A minibinder against the rhodanese domain of yeast tyrosine-protein phosphatase 3

The surface covered by the binder lay on the rhodanese domain of tyrosine-protein phosphatase 3 from Saccharomyces cerevisiae. It took in part of a β-sheet and the adjoining helices and loops, with a mixture of aliphatic, aromatic and polar side chains.

Target sequence: PDEKVLLLDVRPFTEHAKSIITNSIHVCLPSTLLRRKNFTFSKLLDNLTPSEQSVLKSKLAIDNLRIIIYDSTANQTESSVSLPCYGIASKLIEFDTNVKKTVSILMCGFPQFKILFPDHIN

Starting binder, 85 residues: MKKLIKKLKRIEKKIEKILKLLRKLSKKPIKLQFLAGAMDGGSPDKPPAVLIVPLEEMMKLPESKRIEFEKLAQEYAKTMAEIYQ

This is the structural model for those sequences.
Amino acid sequence: PDEKVLLLDVRPFTEHAKSIITNSIHVCLPSTLLRRKNFTFSKLLDNLTPSEQSVLKSKLAIDNLRIIIYDSTANQTESSVSLPCYGIASKLIEFDTNVKKTVSILMCGFPQFKILFPDHIN
Amino acid sequence: MKKLIKKLKRIEKKIEKILKLLRKLSKKPIKLQFLAGAMDGGSPDKPPAVLIVPLEEMMKLPESKRIEFEKLAQEYAKTMAEIYQ
Repeated sequence: PDEKVLLLDVRPFTEHAKSIITNSIHVCLPSTLLRRKNFTFSKLLDNLTPSEQSVLKSKLAIDNLRIIIYDSTANQTESSVSLPCYGIASKLIEFDTNVKKTVSILMCGFPQFKILFPDHIN
Repeated sequence: MKKLIKKLKRIEKKIEKILKLLRKLSKKPIKLQFLAGAMDGGSPDKPPAVLIVPLEEMMKLPESKRIEFEKLAQEYAKTMAEIYQ
């Protein structure tokens, strides 16, 4: 079955610039902004390039969209899970309450995905 | 190779135990979800490779179980990568 996918890369820019999962949109925020409740996904969207905004807005209009957020596994600490993944996911869920969309996290991170699916890496 | 496949099966079994807990908490059917098929343009025969988990279901687990689940998912992907080298 055809599923529509939106990939969000929350890694720092230097990692994003090296290689990405094909068609990823970069959405990286400092931890201070991630924790601010008044810094909404709408404000994050406004900081993207016009091209990125257009792509993201067109994808978010898709009814059966699967949104997948990924980070690097190298950044985990005692608290276990990537703060950027959960922070961005929380802001996105507050922004778009469409029940036909799902937000999922790539549990293995970018490095393991790259090893398994090199054909999907740019 | 048999050693790695046996390890993968043990990891899958541990993941399934956490999914059973999650099904009880959510009162919904919950399946292991894998990304690869969605990106290949319709190759249903490809083996599942990496685990994705809906955020709303993950947040229903106690923190210690979320930590365990994340570690198991990483071990699963690492073991799969070793098998496919």

All structures and effects described here were computed, not measured. Each design was made from the best one so far, called the current lead, and compared with it.

1. With V50Y, in its second strand, the binder was predicted to hold the target less firmly than the starting sequence, which remained the lead. Neither version could be placed reliably on the target, so no contacts explained the cost of the larger side chain.

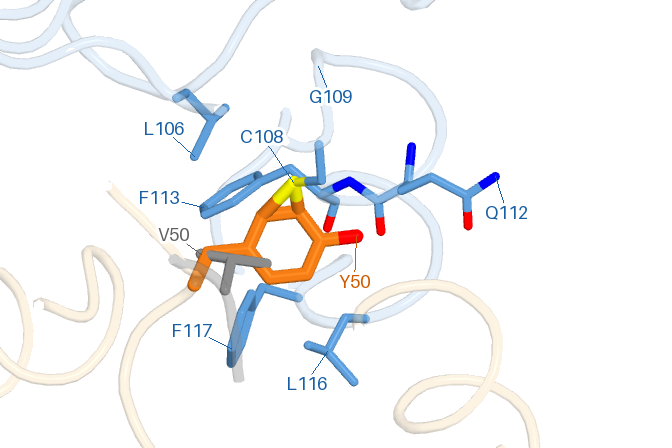
V50Y, with the old side chain gray, the new one orange, and target residues including L106, F113 and F117 blue. Here and below, any dashes link polar atoms that lie close in one sampled model; some don't hold up in repeat predictions, and the text doesn't count them.

2. E70K, in the third helix, was predicted to benefit binding and gave a new lead. The binder now took up a definite position, with K70 against target S80 and M107. Reversing the charge may have suited a region containing the acidic target residue D71.

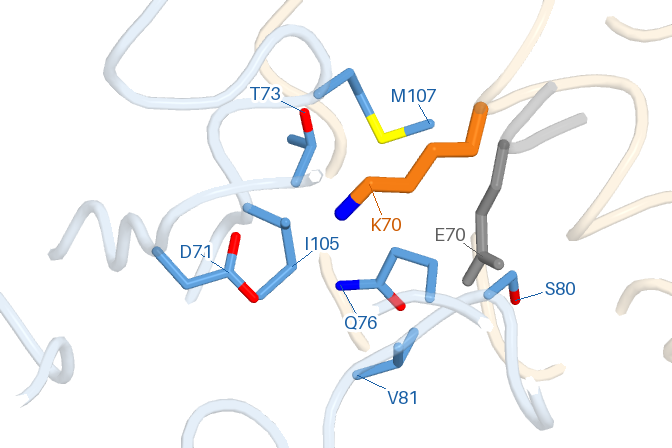
E70K with target D71, S80 and M107.

3. With R66F in the third helix, modelled engagement of the target was far worse, and the change was dropped. Binder R66 had rested against target S80 and hydrogen-bonded to it, whereas the phenylalanine version had no dependable placement. This polar loop probably favored a side chain able to make that bond.

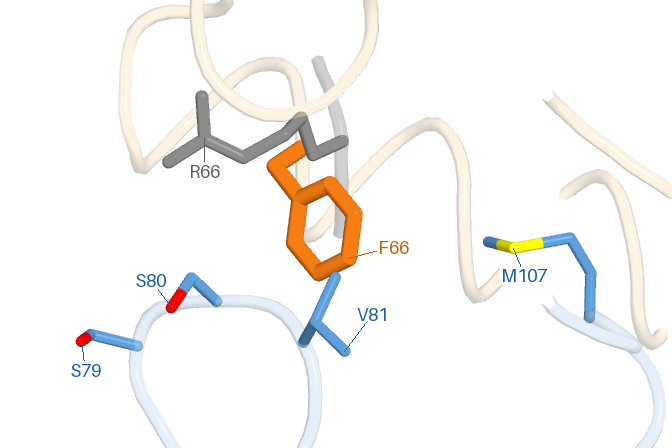
R66F with target S79, S80 and V81.

4. Predicted affinity was roughly maintained following I67L, in the same helix, and the current lead stood. Isoleucine had touched target S80, and leucine touched both S79 and S80, suggesting that either isomer fitted.

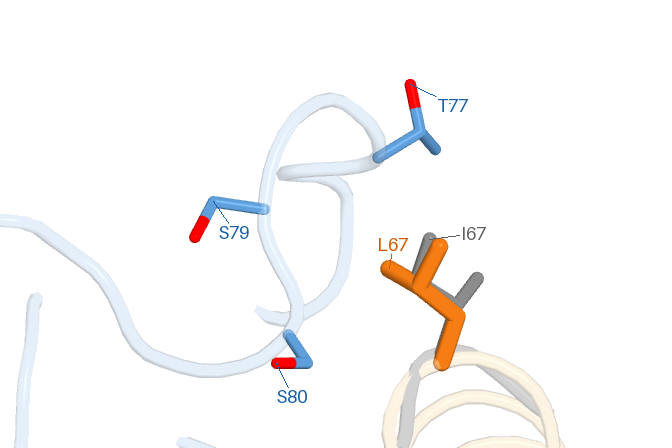
I67L with target T77, S79 and S80.

5. L55F in the second helix and A73G in the third brought a computed gain in complex formation, and both were kept. L55 had contacted target V81, V103 and I105. Phenylalanine gave up V81 but reached Y86, A89, S90 and I93 on a target helix, preserving the backbone hydrogen bond to V103. G73 only grazed target M107, where alanine had packed. Elsewhere, binder K70 gained a salt bridge to target D71, and binder R66 lost its hydrogen bond. This design alone could not separate the two changes.

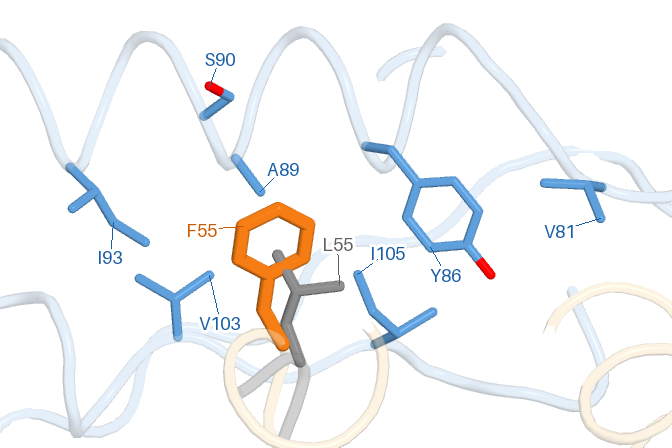
L55F with target Y86, A89, I93 and I105.

6. Swapping in M39F, in a loop, made a stronger predicted binder, which became the current lead. Methionine had only brushed target F117, while phenylalanine lay against L7, I68 and F113. Covering this hydrophobic patch apparently outweighed the loss of binder L35's contact with target F113 and binder Q74's hydrogen bond to target T73.

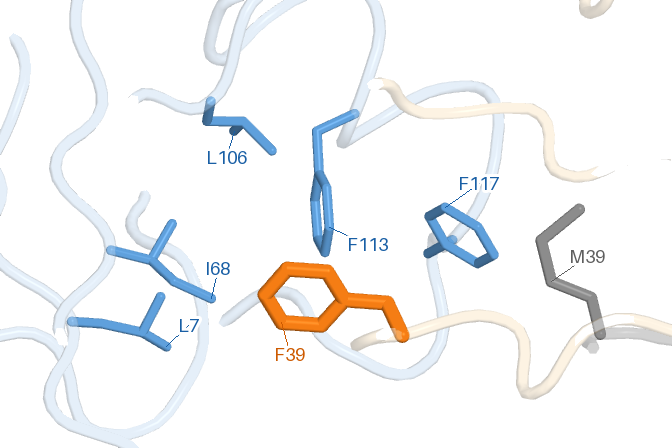
M39F with target L7, I68 and F113, the old binder superimposed on the new pose.

7. With the reversal F55L, the modelled binder held the target less firmly, so phenylalanine stayed. Leucine kept the backbone bond to target V103 and touched Y86 and I105, but fell short of A89, S90 and I93. Because G73 was retained, the comparison isolated a benefit of F55, probably its reach from the target's strand to its helix.

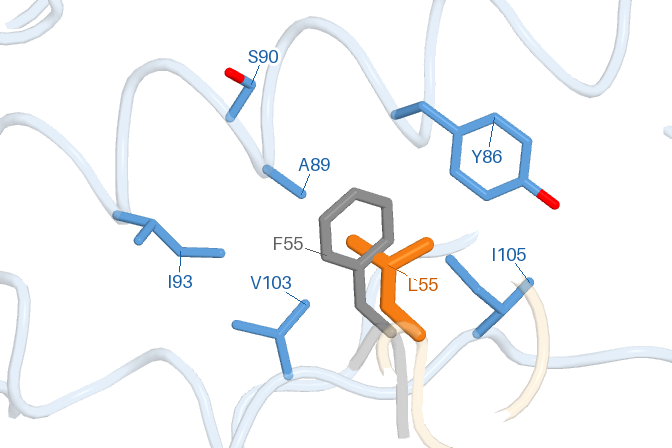
F55L with target Y86, A89, I93 and V103.

8. M58Q, in the second helix, was predicted to be about neutral for binding and was not adopted. Like methionine, glutamine lay against target Y86 and M107, and it added a hydrogen bond to Y86. The new bond may merely have repaid the cost of taking an amide out of water.

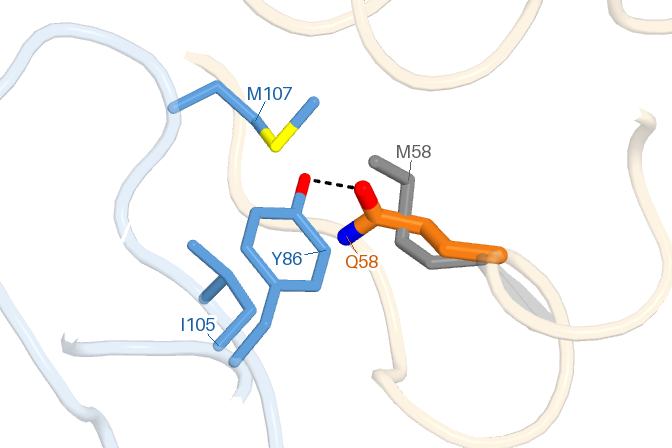
M58Q with target Y86, I105 and M107.

9. With the loop change A38K in place, computed engagement was worse than for the current lead, which was retained. Alanine had made marginal contact with target R66, and lysine found no lasting partner. Binder F39 also lost target L7, and binder D40 lost target F117, suggesting that the loop had shifted.

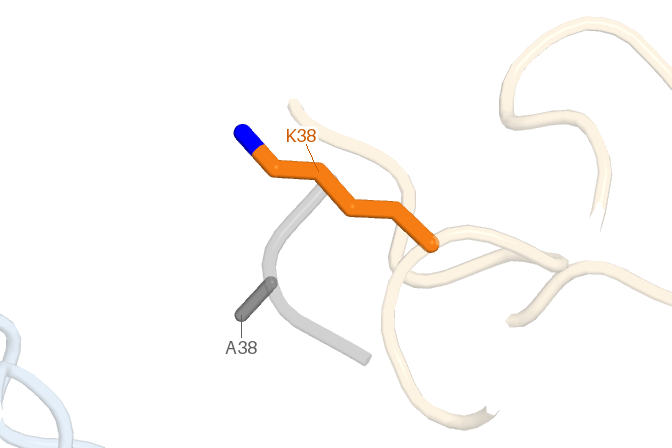
A38K, with the old binder superimposed on the new pose and no target residue close enough to draw.

10. Following A38K and D40I in the loop, together with Q74I in the third helix, predicted affinity increased, and all three were carried forward. K38 again had no steady partner. I40 packed against target R66 and I68, whereas aspartate had met F117. I74 kept glutamine's contact with target C108 and exchanged target A74 for T73. Since A38K alone had been unfavorable, one or both nonpolar isoleucines probably helped, although neither was tested separately.

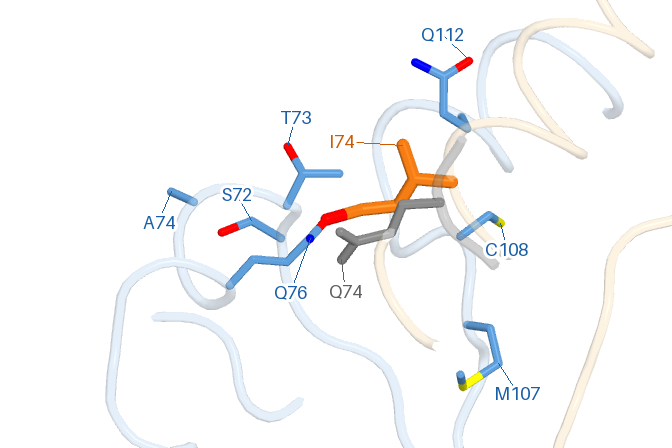
Q74I with target T73, A74 and C108.

11. The computed consequence of P48A, in the loop before the second strand, was a gain in binding, and this design took the lead. Alanine retained proline's contact with target F117 but not L116. Binder L35, I40 and K46 gained target V5, I21 and D119, respectively, although binder K70 lost its salt bridge. Removing proline's backbone constraint may have let the loop settle more favorably.

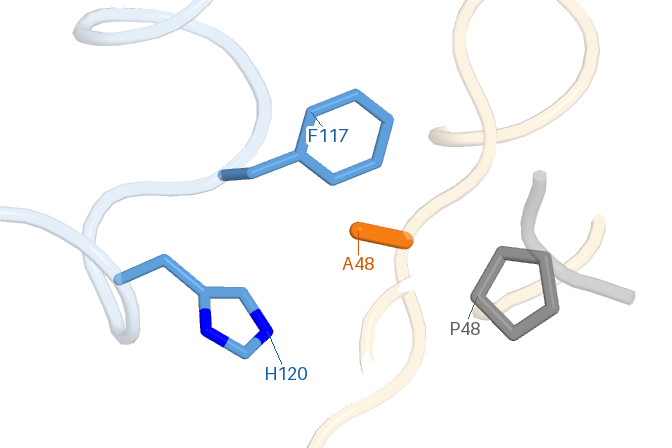
P48A with target F117 and H120, the old binder superimposed on the new pose.

12. Swapping in L35H, in the first strand, left a far weaker predicted binder, which was set aside. Leucine had nestled against target V5 and I68, while histidine scarcely reached target R66. The polar ring seemed poorly matched to that aliphatic patch.

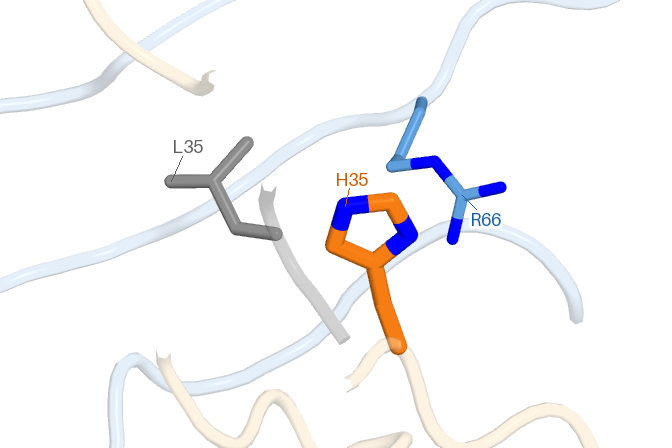
L35H with target R66, the old binder superimposed on the new pose.

13. With R66N, in the third helix, the binder was expected to hold the target much less firmly, so arginine stayed. Asparagine touched target S80 without making arginine's hydrogen bond, and binder M59 and K70 lost contact with target V81 and S80, respectively. Taken with R66F, this suggested that the position needed length as well as a hydrogen-bonding group.

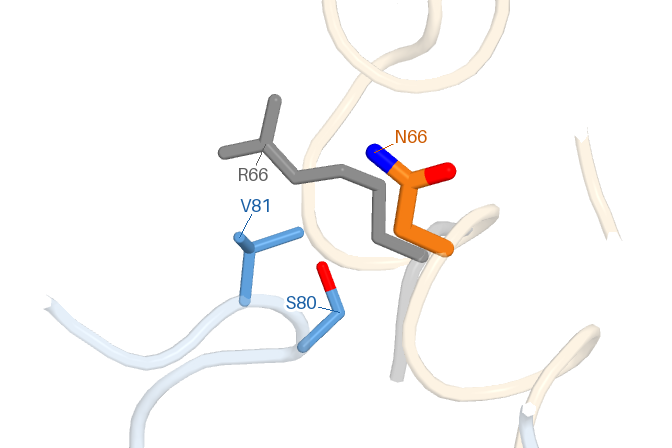
R66N with target S80 and V81.

14. The loop changes G37F, F39P and K46E were together predicted to be highly detrimental and were discarded. F37 reached target F113, F117 and H120, where glycine had only skimmed H120. However, P39 gave up phenylalanine's contact, by then with target V5, and E46 lost lysine's hold on target D119 and H120. Repulsion from D119 or an altered loop shape could have contributed, but no single change could be blamed.

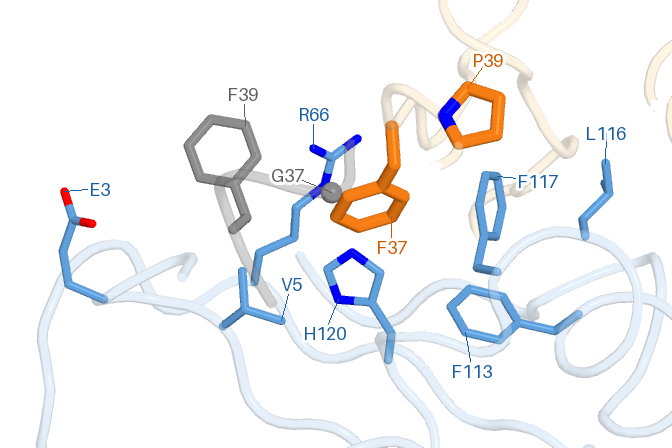
G37F and F39P with target V5, F113, F117 and H120.

15. With G41Y in the loop, E56V in the second helix and I74K in the third, modelled engagement was far worse, and the current lead stood. Previously G41 had grazed target T22 and N23, E56 had met target I93, and I74 had packed against target Q76, C108 and Q112. The new complex was too uncertain for contacts to reveal the cause.

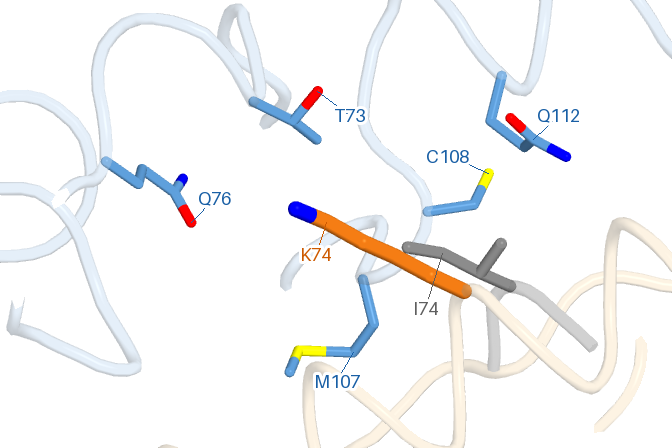
I74K with target Q76, C108 and Q112.

16. Predicted affinity fell sharply following I52F, in the second strand, and isoleucine was retained. It had fitted against target I68, S104 and L106, whereas phenylalanine exchanged L106 for target R66. Binder I40 and M58 also lost contacts, suggesting that the ring was too bulky for this site.

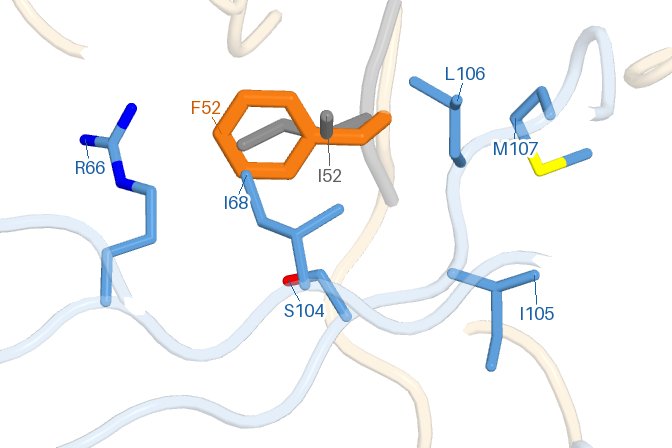
I52F with target R66, I68, S104 and L106.

17. V53F, in the same strand, brought a large computed loss in complex formation and was not kept. Both residues made a backbone hydrogen bond to target I105 and touched M107, so local contacts did not explain the result. Contacts lost by binder L35, I40 and K46 hinted at a wider displacement.

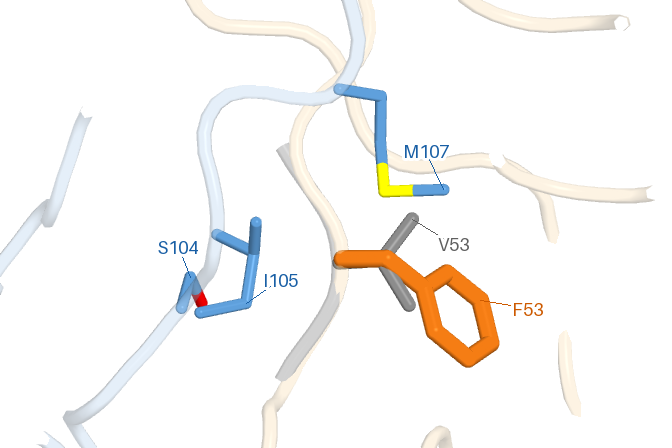
V53F with target S104, I105 and M107.

18. Swapping in L51N, also in the second strand, gave a much weaker predicted binder and left the current lead unchanged. Leucine had paired with target M107 through the backbone and packed against it. With asparagine, no reliable binding geometry emerged. Its polarity and lower preference for β-structure may have undermined the pairing.

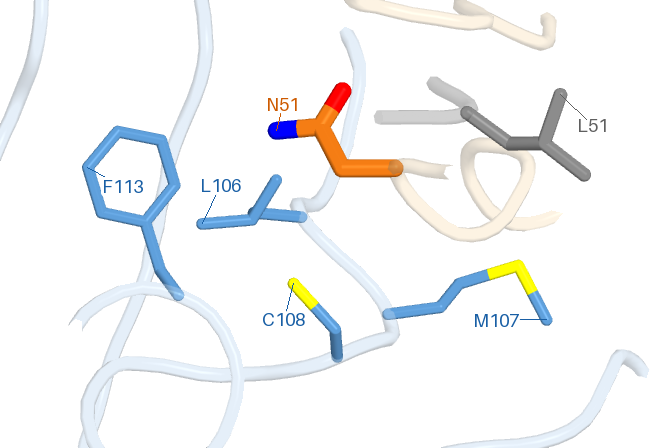
L51N with target L106, M107 and C108.

The best design overall was design 11, predicted to bind far better than the start. It carried A38K, M39F, D40I, P48A, L55F, E70K, A73G and Q74I.

Final sequence: MKKLIKKLKRIEKKIEKILKLLRKLSKKPIKLQFLAGKFIGGSPDKPAAVLIVPFEEMMKLPESKRIEFKKLGIEYAKTMAEIYQ

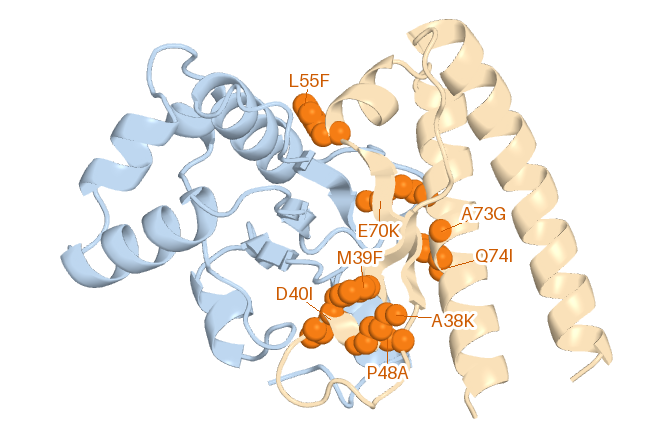
The final complex, with the target pale blue, the binder pale orange, and side chains that differ from the start as orange spheres.

The predictions favored an interface built on backbone pairing, with binder L51, V53 and F55 hydrogen-bonded to target M107, I105 and V103, respectively. Binder positions 50 to 53 did best with valine, leucine or isoleucine, while phenylalanine was preferred at 55, where it reached the target helix, and at 39. Nonpolar binder residues L35, I40 and I74 extended the packing, although the last two were introduced only in combination. Near target S80, the models favored long, basic side chains at binder positions 66 and 70. Alanine was preferred to proline at 48, and glutamine at 58 and leucine at 67 were tolerated.

The predictions argued against aromatic rings at binder positions 50, 52 and 53, polar replacements for L35 or L51, lysine at 38 on its own, and replacements for binder R66 that could not hydrogen-bond to the target loop.